# Nanobody design against a Streptomyces TusA family sulfurtransferase

The target is a sulfurtransferase TusA family protein from Streptomyces.

Target sequence: MCAASPAASSDATAPDDSVRAVVDAGGEPWSRILVLLERRRCELPLGSVLELHSANPQVRSSVREWCRLTGSTLLAEEETGDVSAYRIKLPPPPVHGTPTPFPVPKPESP

Starting nanobody, numbered sequentially along the chain: EVQLQESGGGLVQAGGSLRLSCAASGRSISDYAMGWFRQAPGKEREFVAEITGKYSITYYADSVKGRFTISRDNAKNTVYLQMNSLKPEDTAVYYCAALDTYSVGTRYWGQGTQVTVSS

A model of the two together, with the target as the first chain:
């Protein structure tokens, strides 16, 4: 479970589809990408959009599984040369009394 | 800090085309996710298009897909929005925006340029 963080800017509307962070992971394995994604998930308001850029084609299924486990939505998957871009919307803020939606995903072994 | 200046707005007939420019100064646009937003009178500002990262990854609102194209020229430090097949519903003030992708929260905005599409 993420430590509580204040919203970085309340004037940046959390439910829009504009990106709030980009994770440029290069060719890193999933175990490293997971750490980077979890850090961003903890830093960003719920409902924020982040974009993962990865040159490692082996992580595609892990990204999709991470989205499923965290309740995130994969908005788009684009390829440009050797790089895949995964546009991910974090789950929306809970509505009145809704439980916290974030399970802790396990790191993937290489 | 980045400063943004939009240009290229105007009046155009429905079905027409217009190209907006956003000139940046102070910082390189490669340090930011660059995007276009629009705001019609009485409505909230809405996302239109975005270009991110060193590979120029693009993303579009559903309402403009296939009609609008975002691009950038890093040598001129300028972002463009090519708007084709314009509809009266596209009438709005268009804003260029820059988001520092390494920090959470700060977007920098231009002053806006008016686009009016007549039927």
């Amino acid at each position: 479970m993420c430590a509580a963080s204040p919203a970085a800017s309340s004037d940046a509307t959390a439910p829009d589809d504009s990106v709030r962070a980009v994770v440029d992971a290069g060719g890193e394995p999933w175990s490293r990408i997971l750490v980077l994604l979890e850090r961003r998930r903890c830093e960003l308001p719920l409902g924020s959009v982040l974009e993962l850029h990865s040159a490692n084609p082996q992580v595609r299924s892990s990204v999709r599984e991470w989205c499923r486990l965290t309740g995130s939505t994969l908005l788009a998957e684009e390829e440009t040369g050797d790089v895949s871009a995964y546009r991910i919307k974090l789950p929306p803020p809970p509505v009145h009394g809704t439980p916290t939606p974030f399970p802790v995903p396990k790191p993937e072994s290489p | 800090e980045v400063q943004l200046q939009e240009s290229g707005g105007g009046l155009v007939q429905a079905g027409g085309s217009l190209r907006l420019s956003c000139a940046a100064s102070g910082r390189s646009i490669s340090d930011y996710a660059m995007g276009w937003f629009r705001q019609a009178p009485g409505k909230e500002r809405e996302f239109v298009a975005e270009i991110t990262g060193k590979y120029s990854i693009t993303y579009y609102a559903d309402s403009v897909k296939g009609r609008f194209t975002i691009s950038r020229d890093n040598a001129k430090n300028t972002v463009y929005l090519q708007m084709n097949s314009l509809k009266p519903e596209d009438t709005a003030v268009y804003y260029c925006a820059a988001l520092d992708t390494y920090s959470v929260g700060t977007r920098y905005w231009g002053q806006g340029t008016q686009v009016t599409v007549s039927s």

Every structure here, and every gain, loss or lack of effect, is computed rather than measured.

## CDR2 and the flanks of CDR3

Problem: What happens when the nanobody receives p.Tyr55Ile in CDR2 and p.Arg107Val in CDR3?

Solution: The pair is predicted to be harmful, so the starting design stays. Tyr55 rests on target Val83, and Arg107 hydrogen-bonds to the backbone of target Val19. The variant cannot be placed reliably, but losing either the ring or the hydrogen-bonding side chain could matter.

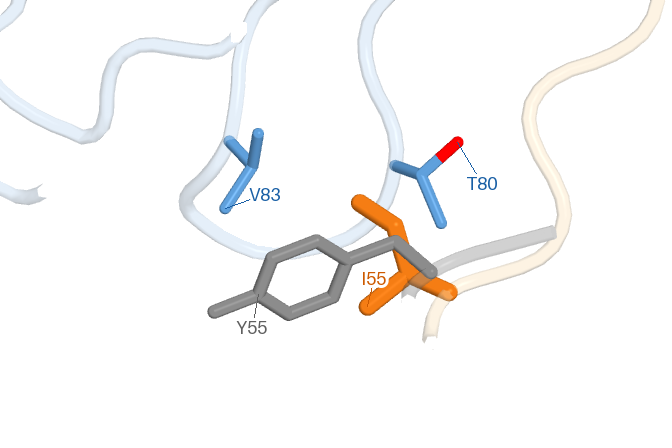
p.Tyr55Ile, overlaid on the earlier pose near target Thr80 and Val83, with the old side chain gray, the new one orange and target residues blue. Only one of the repeated predictions is pictured each time, with dashes for its possible hydrogen bonds; the text goes by what most predictions agree on, which may be fewer bonds.

Problem: How does the starting design respond to p.Thr52Ile and p.Ile57Val, both in CDR2?

Solution: The modelled interaction gets weaker, and the pair is dropped. Thr52 hydrogen-bonds to target Glu51, while Ile57 lies against target His53 and Ala85. The new binding geometry is uncertain, though isoleucine has no hydroxyl to offer the glutamate.

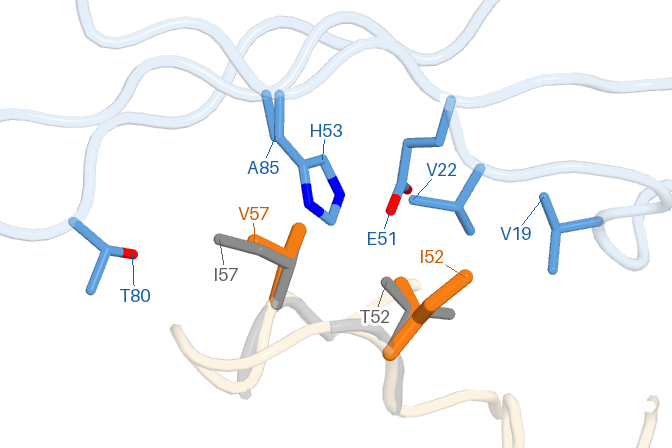
p.Thr52Ile and p.Ile57Val, overlaid on the earlier pose near target Glu51, His53 and Ala85.

Problem: What if p.Ile57Val comes with p.Leu99Thr in CDR3?

Solution: This variant is expected to be a stronger binder and becomes the best design so far. Val57 keeps both contacts, pointing to Ile52 as the likelier trouble in the previous step. Thr99 gives up leucine's contact with target Val19 but stays against Arg20. Binder Thr101 gains target Arg20 and Ala21, and binder Ser103 gains a backbone hydrogen bond to target Arg40, although binder Val104 leaves target Leu44. A smaller residue 99 may let CDR3 settle differently.

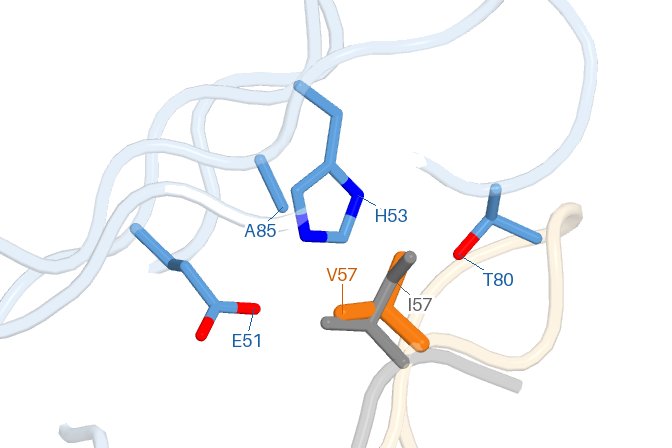
p.Ile57Val beside target Glu51, His53, Thr80 and Ala85.

## CDR2 on the target's strands

Problem: What do p.Thr52Arg and p.Tyr55Phe do together?

Solution: They are predicted to stabilize the complex and are carried forward. In the preceding design, Thr52 touches target Val22. Arg52 adds Val19 and a salt bridge with Glu51, despite lying near the target's positive Arg87. Phe55 keeps target Val83 and adds Gly26 and His53. Binder Lys54 and Tyr102 gain hydrogen bonds to target Asp24, while binder Phe37 and Glu50 lose contacts around target Ser18. The charge pairing is a plausible cause, but neither change is tested alone.

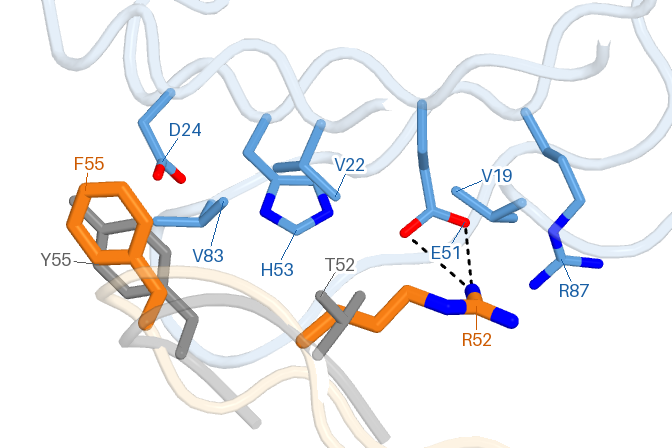
p.Thr52Arg and p.Tyr55Phe among target Val22, Glu51, His53, Val83 and Arg87.

Problem: Further along CDR2, what is the effect of p.Val57Tyr with p.Tyr59Leu?

Solution: Affinity is expected to fall sharply, so neither is kept. Val57 sits against target His53 and Thr80, and Tyr59 contacts target Glu51, Glu78 and Arg87, hydrogen-bonding to Glu51. No dependable pose emerges. A ring may crowd position 57, and leucine may suit the charged surroundings of 59 poorly.

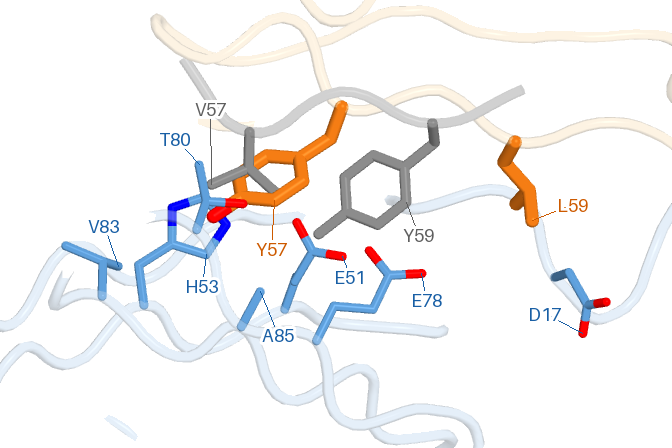
p.Val57Tyr and p.Tyr59Leu near target Glu51, His53, Glu78 and Thr80.

Problem: How does p.Tyr59Phe fare alongside p.Val104Pro in CDR3?

Solution: The pair is predicted to be very harmful and is set aside. Phenylalanine lacks the hydroxyl with which Tyr59 can bond to target Glu51. Val104 touches target Leu44 and makes a backbone hydrogen bond to Arg20, and proline both removes the backbone NH and restricts the loop. With the variant's placement unresolved, either could be responsible.

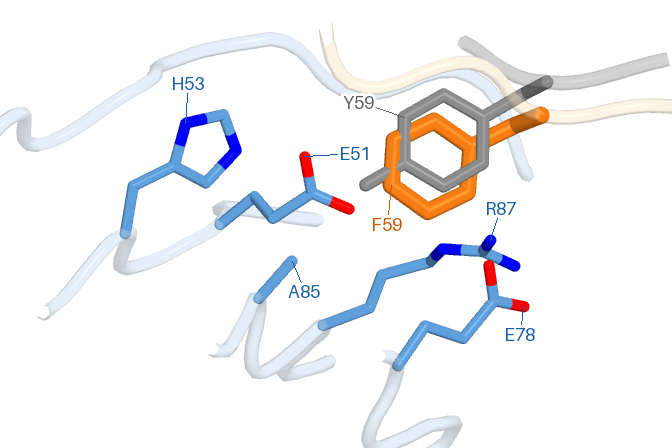
p.Tyr59Phe near target Glu51, Glu78 and Arg87.

## Both loops around target Val22 and Asp24

Problem: What follows from shortening two side chains with p.Phe55Gly and p.Thr101Ala?

Solution: The modelled interaction gets much weaker, and the best design so far stands. Phe55 covers target Gly26, His53 and Val83. Thr101 lies along target Arg20, Ala21 and Val22, with backbone hydrogen bonds to Val22 and Arg40. The variant finds no clear position, perhaps because both changes remove packing surface.

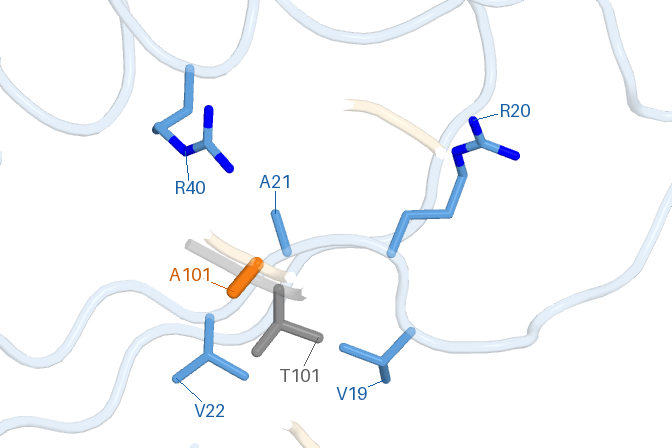
p.Thr101Ala, overlaid on the earlier pose near target Arg20, Ala21, Val22 and Arg40.

Problem: And p.Gly53Ala in CDR2 with p.Tyr102Glu in CDR3?

Solution: These are predicted to destabilize the complex greatly and are discarded. Gly53 only grazes target Val22, Asp24 and His53, whereas Tyr102 leans on Asp24 and hydrogen-bonds to it. The new arrangement is uncertain, but glutamate would bring like charges together, and even a methyl group might crowd position 53.

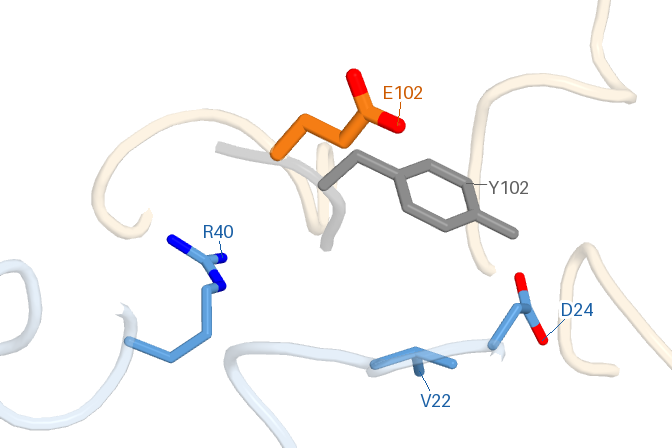
p.Tyr102Glu, overlaid on the earlier pose near target Val22, Asp24 and Arg40.

## The loops facing the target's arginines

Problem: What comes of p.Tyr59Glu together with p.Asp100Glu in CDR3?

Solution: The pair is expected to enhance affinity, giving a new best design so far. Glu59 trades tyrosine's contacts with target Glu51 and Glu78 for a salt bridge with Arg87. Residue 100 only skims target Arg20, before and after. Binder Arg107 gains a salt bridge with target Asp16, while binder Lys54 and Gly105 each lose a backbone hydrogen bond. The contacts suggest Glu59 contributes more, though this step cannot separate the two.

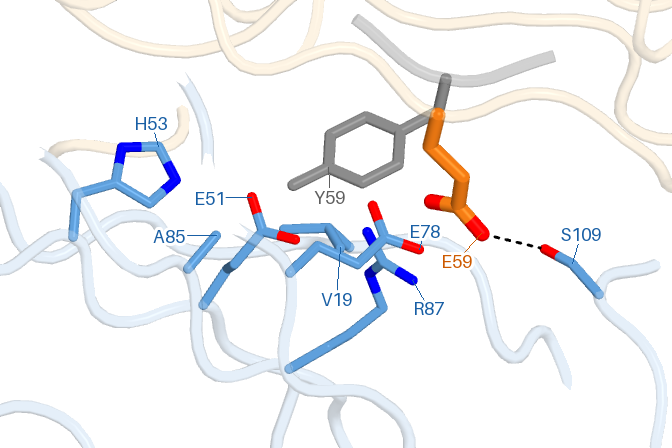
p.Tyr59Glu near target Glu51, Glu78 and Arg87.

Problem: How does CDR3 respond to p.Thr101Tyr and p.Ser103His?

Solution: The result is expected to be a far weaker binder and is not kept. Tyr101 still lies along target Arg20, Ala21 and Val22, but threonine's backbone hydrogen bonds to Val22 and Arg40 disappear. His103 loses serine's backbone bond to target Arg40 and just brushes Arg20. Binder Tyr102 picks up new contacts, yet the larger residues appear to pull the loop off its hydrogen-bonding partners.

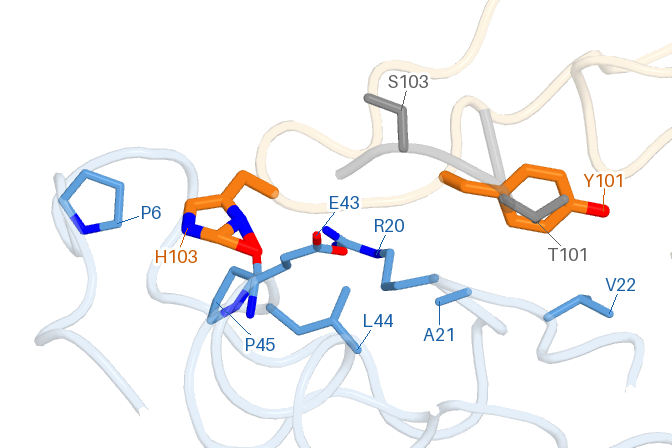
p.Thr101Tyr and p.Ser103His near target Arg20, Ala21, Val22 and Glu43.

## The tips of CDR2 and CDR3

Problem: Two CDR2 residues make only glancing contact, so what do p.Gly53Arg and p.Ser56His bring?

Solution: A large loss of affinity is predicted, and both are dropped. Gly53 is near target Val22, Asp24 and His53, and Ser56 is near target Thr80. Arginine could in principle pair with Asp24, but no trustworthy pose results. As with alanine, position 53 may lack room or need glycine's backbone freedom.

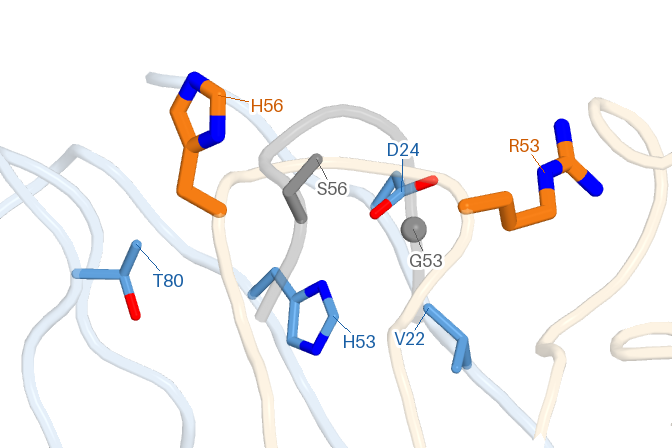
p.Gly53Arg and p.Ser56His, overlaid on the earlier pose near target Val22, Asp24, His53 and Thr80.

Problem: What about p.Phe55Tyr combined with p.Val104Leu?

Solution: The modelled interaction gets stronger, and both changes are carried forward. In the preceding design, Phe55 contacts only target Val83. Tyr55 also reaches Asp24, Gly26 and His53, and hydrogen-bonds to the Gly26 backbone. Val104 is only loosely near target Glu43, Leu44 and Pro45, whereas Leu104 settles against Glu43. The added hydroxyl and the longer side chain may each help.

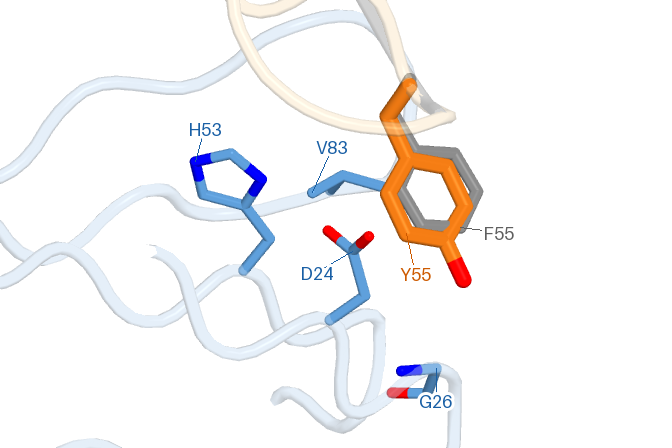
p.Phe55Tyr among target Asp24, Gly26, His53 and Val83.

Problem: What happens when p.Tyr55Phe is paired with p.Gly105Leu in CDR3?

Solution: This combination is predicted to destabilize the complex severely and is left behind. Phenylalanine cannot make Tyr55's hydrogen bond to target Gly26, and leucine adds bulk where Gly105 bonds through its backbone to target Arg20. The variant cannot be positioned with confidence. Since earlier designs accommodate Phe55, Leu105 is the stronger suspect.

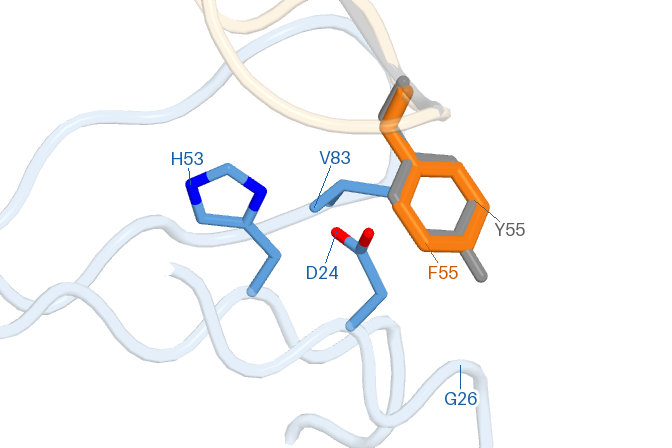
p.Tyr55Phe beside target Asp24, Gly26, His53 and Val83.

Problem: How do p.Gly53Lys and p.Ser103Asn compare with the best design so far?

Solution: They are expected to reduce affinity greatly, so that design stays. Gly53 lies close to target Val22, Asp24 and His53, and Ser103 makes its backbone hydrogen bond to target Arg40. No reliable geometry shows what replaces these contacts. Alanine, arginine and lysine at 53 all accompany losses, suggesting a need for glycine, though each comes with another change.

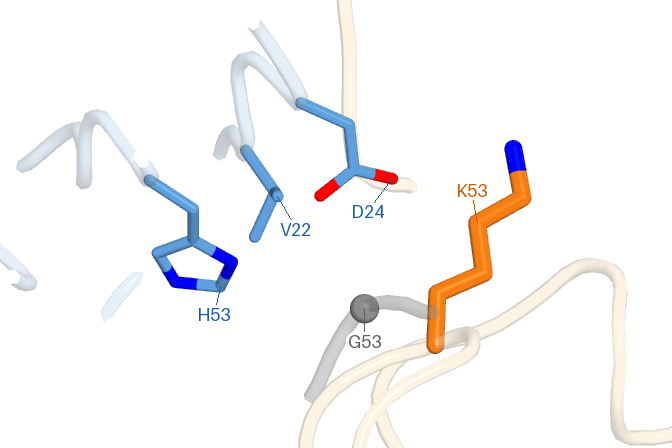
p.Gly53Lys, overlaid on the earlier pose near target Val22, Asp24 and His53.

## CDR3 between target Arg20 and Arg40

Problem: What is the effect of p.Ser103Thr with p.Gly105His?

Solution: The modelled interaction becomes far weaker, and neither is retained. Thr103 loses the bond to target Arg40 and holds no steady contact. His105 rests against target Arg20 in place of glycine's backbone hydrogen bond. Binder Thr99 and Thr101 come away from Arg20, and binder Tyr102 shifts its packing from target Asp24 to Arg40. Extra bulk seems to displace the loop.

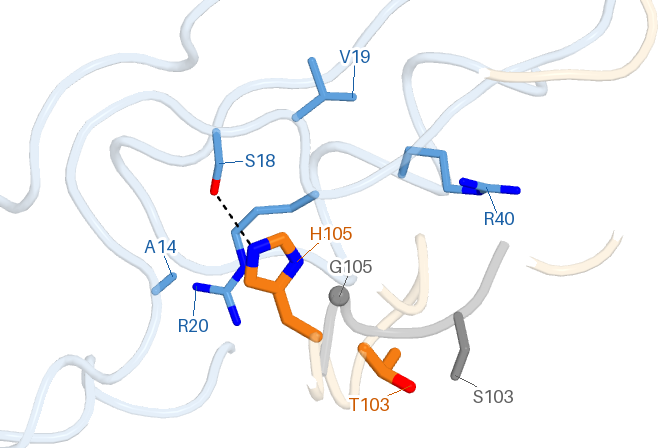
p.Ser103Thr and p.Gly105His near target Val19, Arg20 and Arg40.

Problem: Where do p.Tyr102Asn and p.Gly105Trp lead?

Solution: The variant is expected to be a much weaker binder and is dropped. Tyr102 contacts target Val22 and Asp24, hydrogen-bonding to the latter, while Asn102 bonds to Arg40 instead. Trp105, like histidine, swaps the backbone bond with target Arg20 for packing. Binder Thr101 and Ser103 lose backbone bonds to target Val22 and Arg40, respectively. The new contacts apparently cannot replace that network.

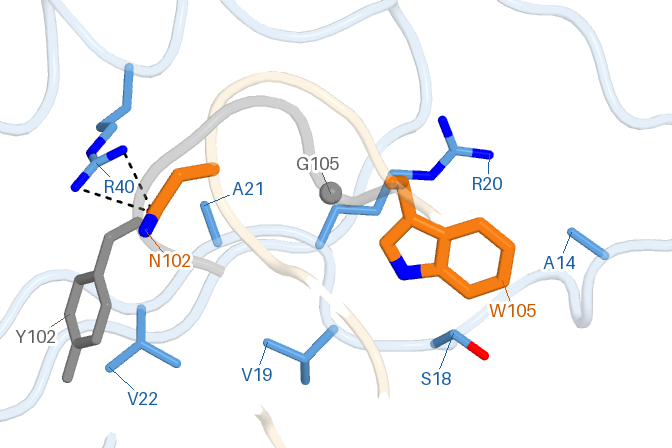
p.Tyr102Asn and p.Gly105Trp near target Arg20, Val22 and Arg40.

## Around target Glu51 and Arg87

Problem: What do p.Arg52Thr and p.Tyr55Trp do to CDR2's hold on the target?

Solution: They are predicted to be very harmful, leaving the best design so far in place. Threonine cannot reproduce Arg52's salt bridge with target Glu51. Tryptophan is bulkier than Tyr55 and lacks its hydroxyl for bonding to target Gly26. The pose is uncertain, and the effects cannot be separated.

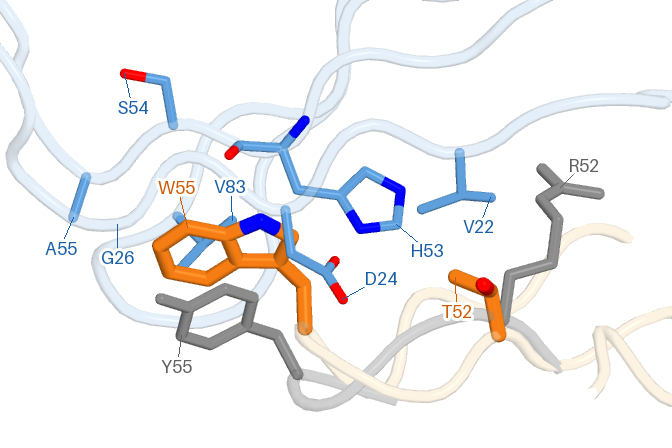
p.Arg52Thr and p.Tyr55Trp, overlaid on the earlier pose near target Val22, Asp24, Gly26, His53 and Val83.

Problem: What if p.Glu59Tyr and p.Thr99Leu restore two starting residues?

Solution: A steep drop in affinity is expected, so both reversions are discarded. Tyrosine forfeits Glu59's salt bridge with target Arg87, and leucine enlarges the residue lying against target Arg20. No convincing pose emerges, but the result agrees with the earlier gains involving Glu59 and Thr99.

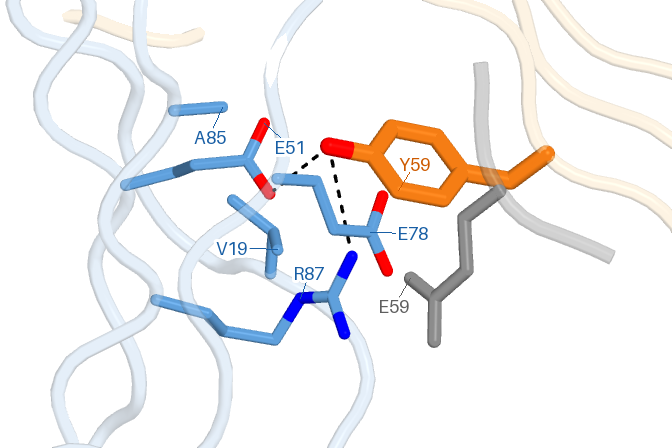
p.Glu59Tyr near target Glu51, Glu78 and Arg87.

## What this target wants from a binder

The best design overall carries p.Thr52Arg, p.Ile57Val, p.Tyr59Glu, p.Leu99Thr, p.Asp100Glu and p.Val104Leu. It is expected to be a far stronger binder than the start, and its interface is predicted with confidence.

Final sequence: EVQLQESGGGLVQAGGSLRLSCAASGRSISDYAMGWFRQAPGKEREFVAEIRGKYSVTEYADSVKGRFTISRDNAKNTVYLQMNSLKPEDTAVYYCAATETYSLGTRYWGQGTQVTVSS

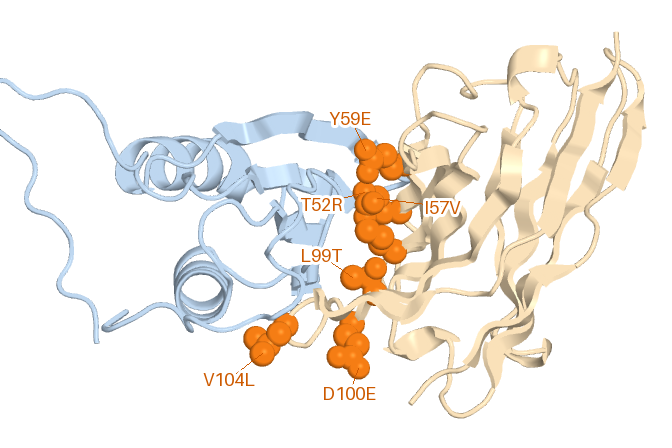
The whole final complex, with the target pale blue, the binder pale orange and side chains that differ from the start as orange spheres.

In CDR2, the predictions favor complementary charges, with Arg52 facing target Glu51 and Glu59 facing target Arg87. They also favor tyrosine at 55, spanning target Asp24, Gly26, His53 and Val83, and a compact hydrophobic residue at 57, against target His53 and Ala85.

In CDR3, they favor small residues that preserve a close fit. Thr99 meets target Arg20, while Thr101, Ser103 and Gly105 make backbone hydrogen bonds with target Val22, Arg40 and Arg20. Binder Tyr102 bonds to target Asp24, Leu104 rests on target Glu43, and Arg107 pairs with target Asp16.

The predictions argue against replacing the binder's Gly53 or Gly105, enlarging 101 or 103, putting an acid opposite target Asp24, or giving up the CDR2 salt bridges. Because every step combines two changes, these preferences for individual positions remain inferences.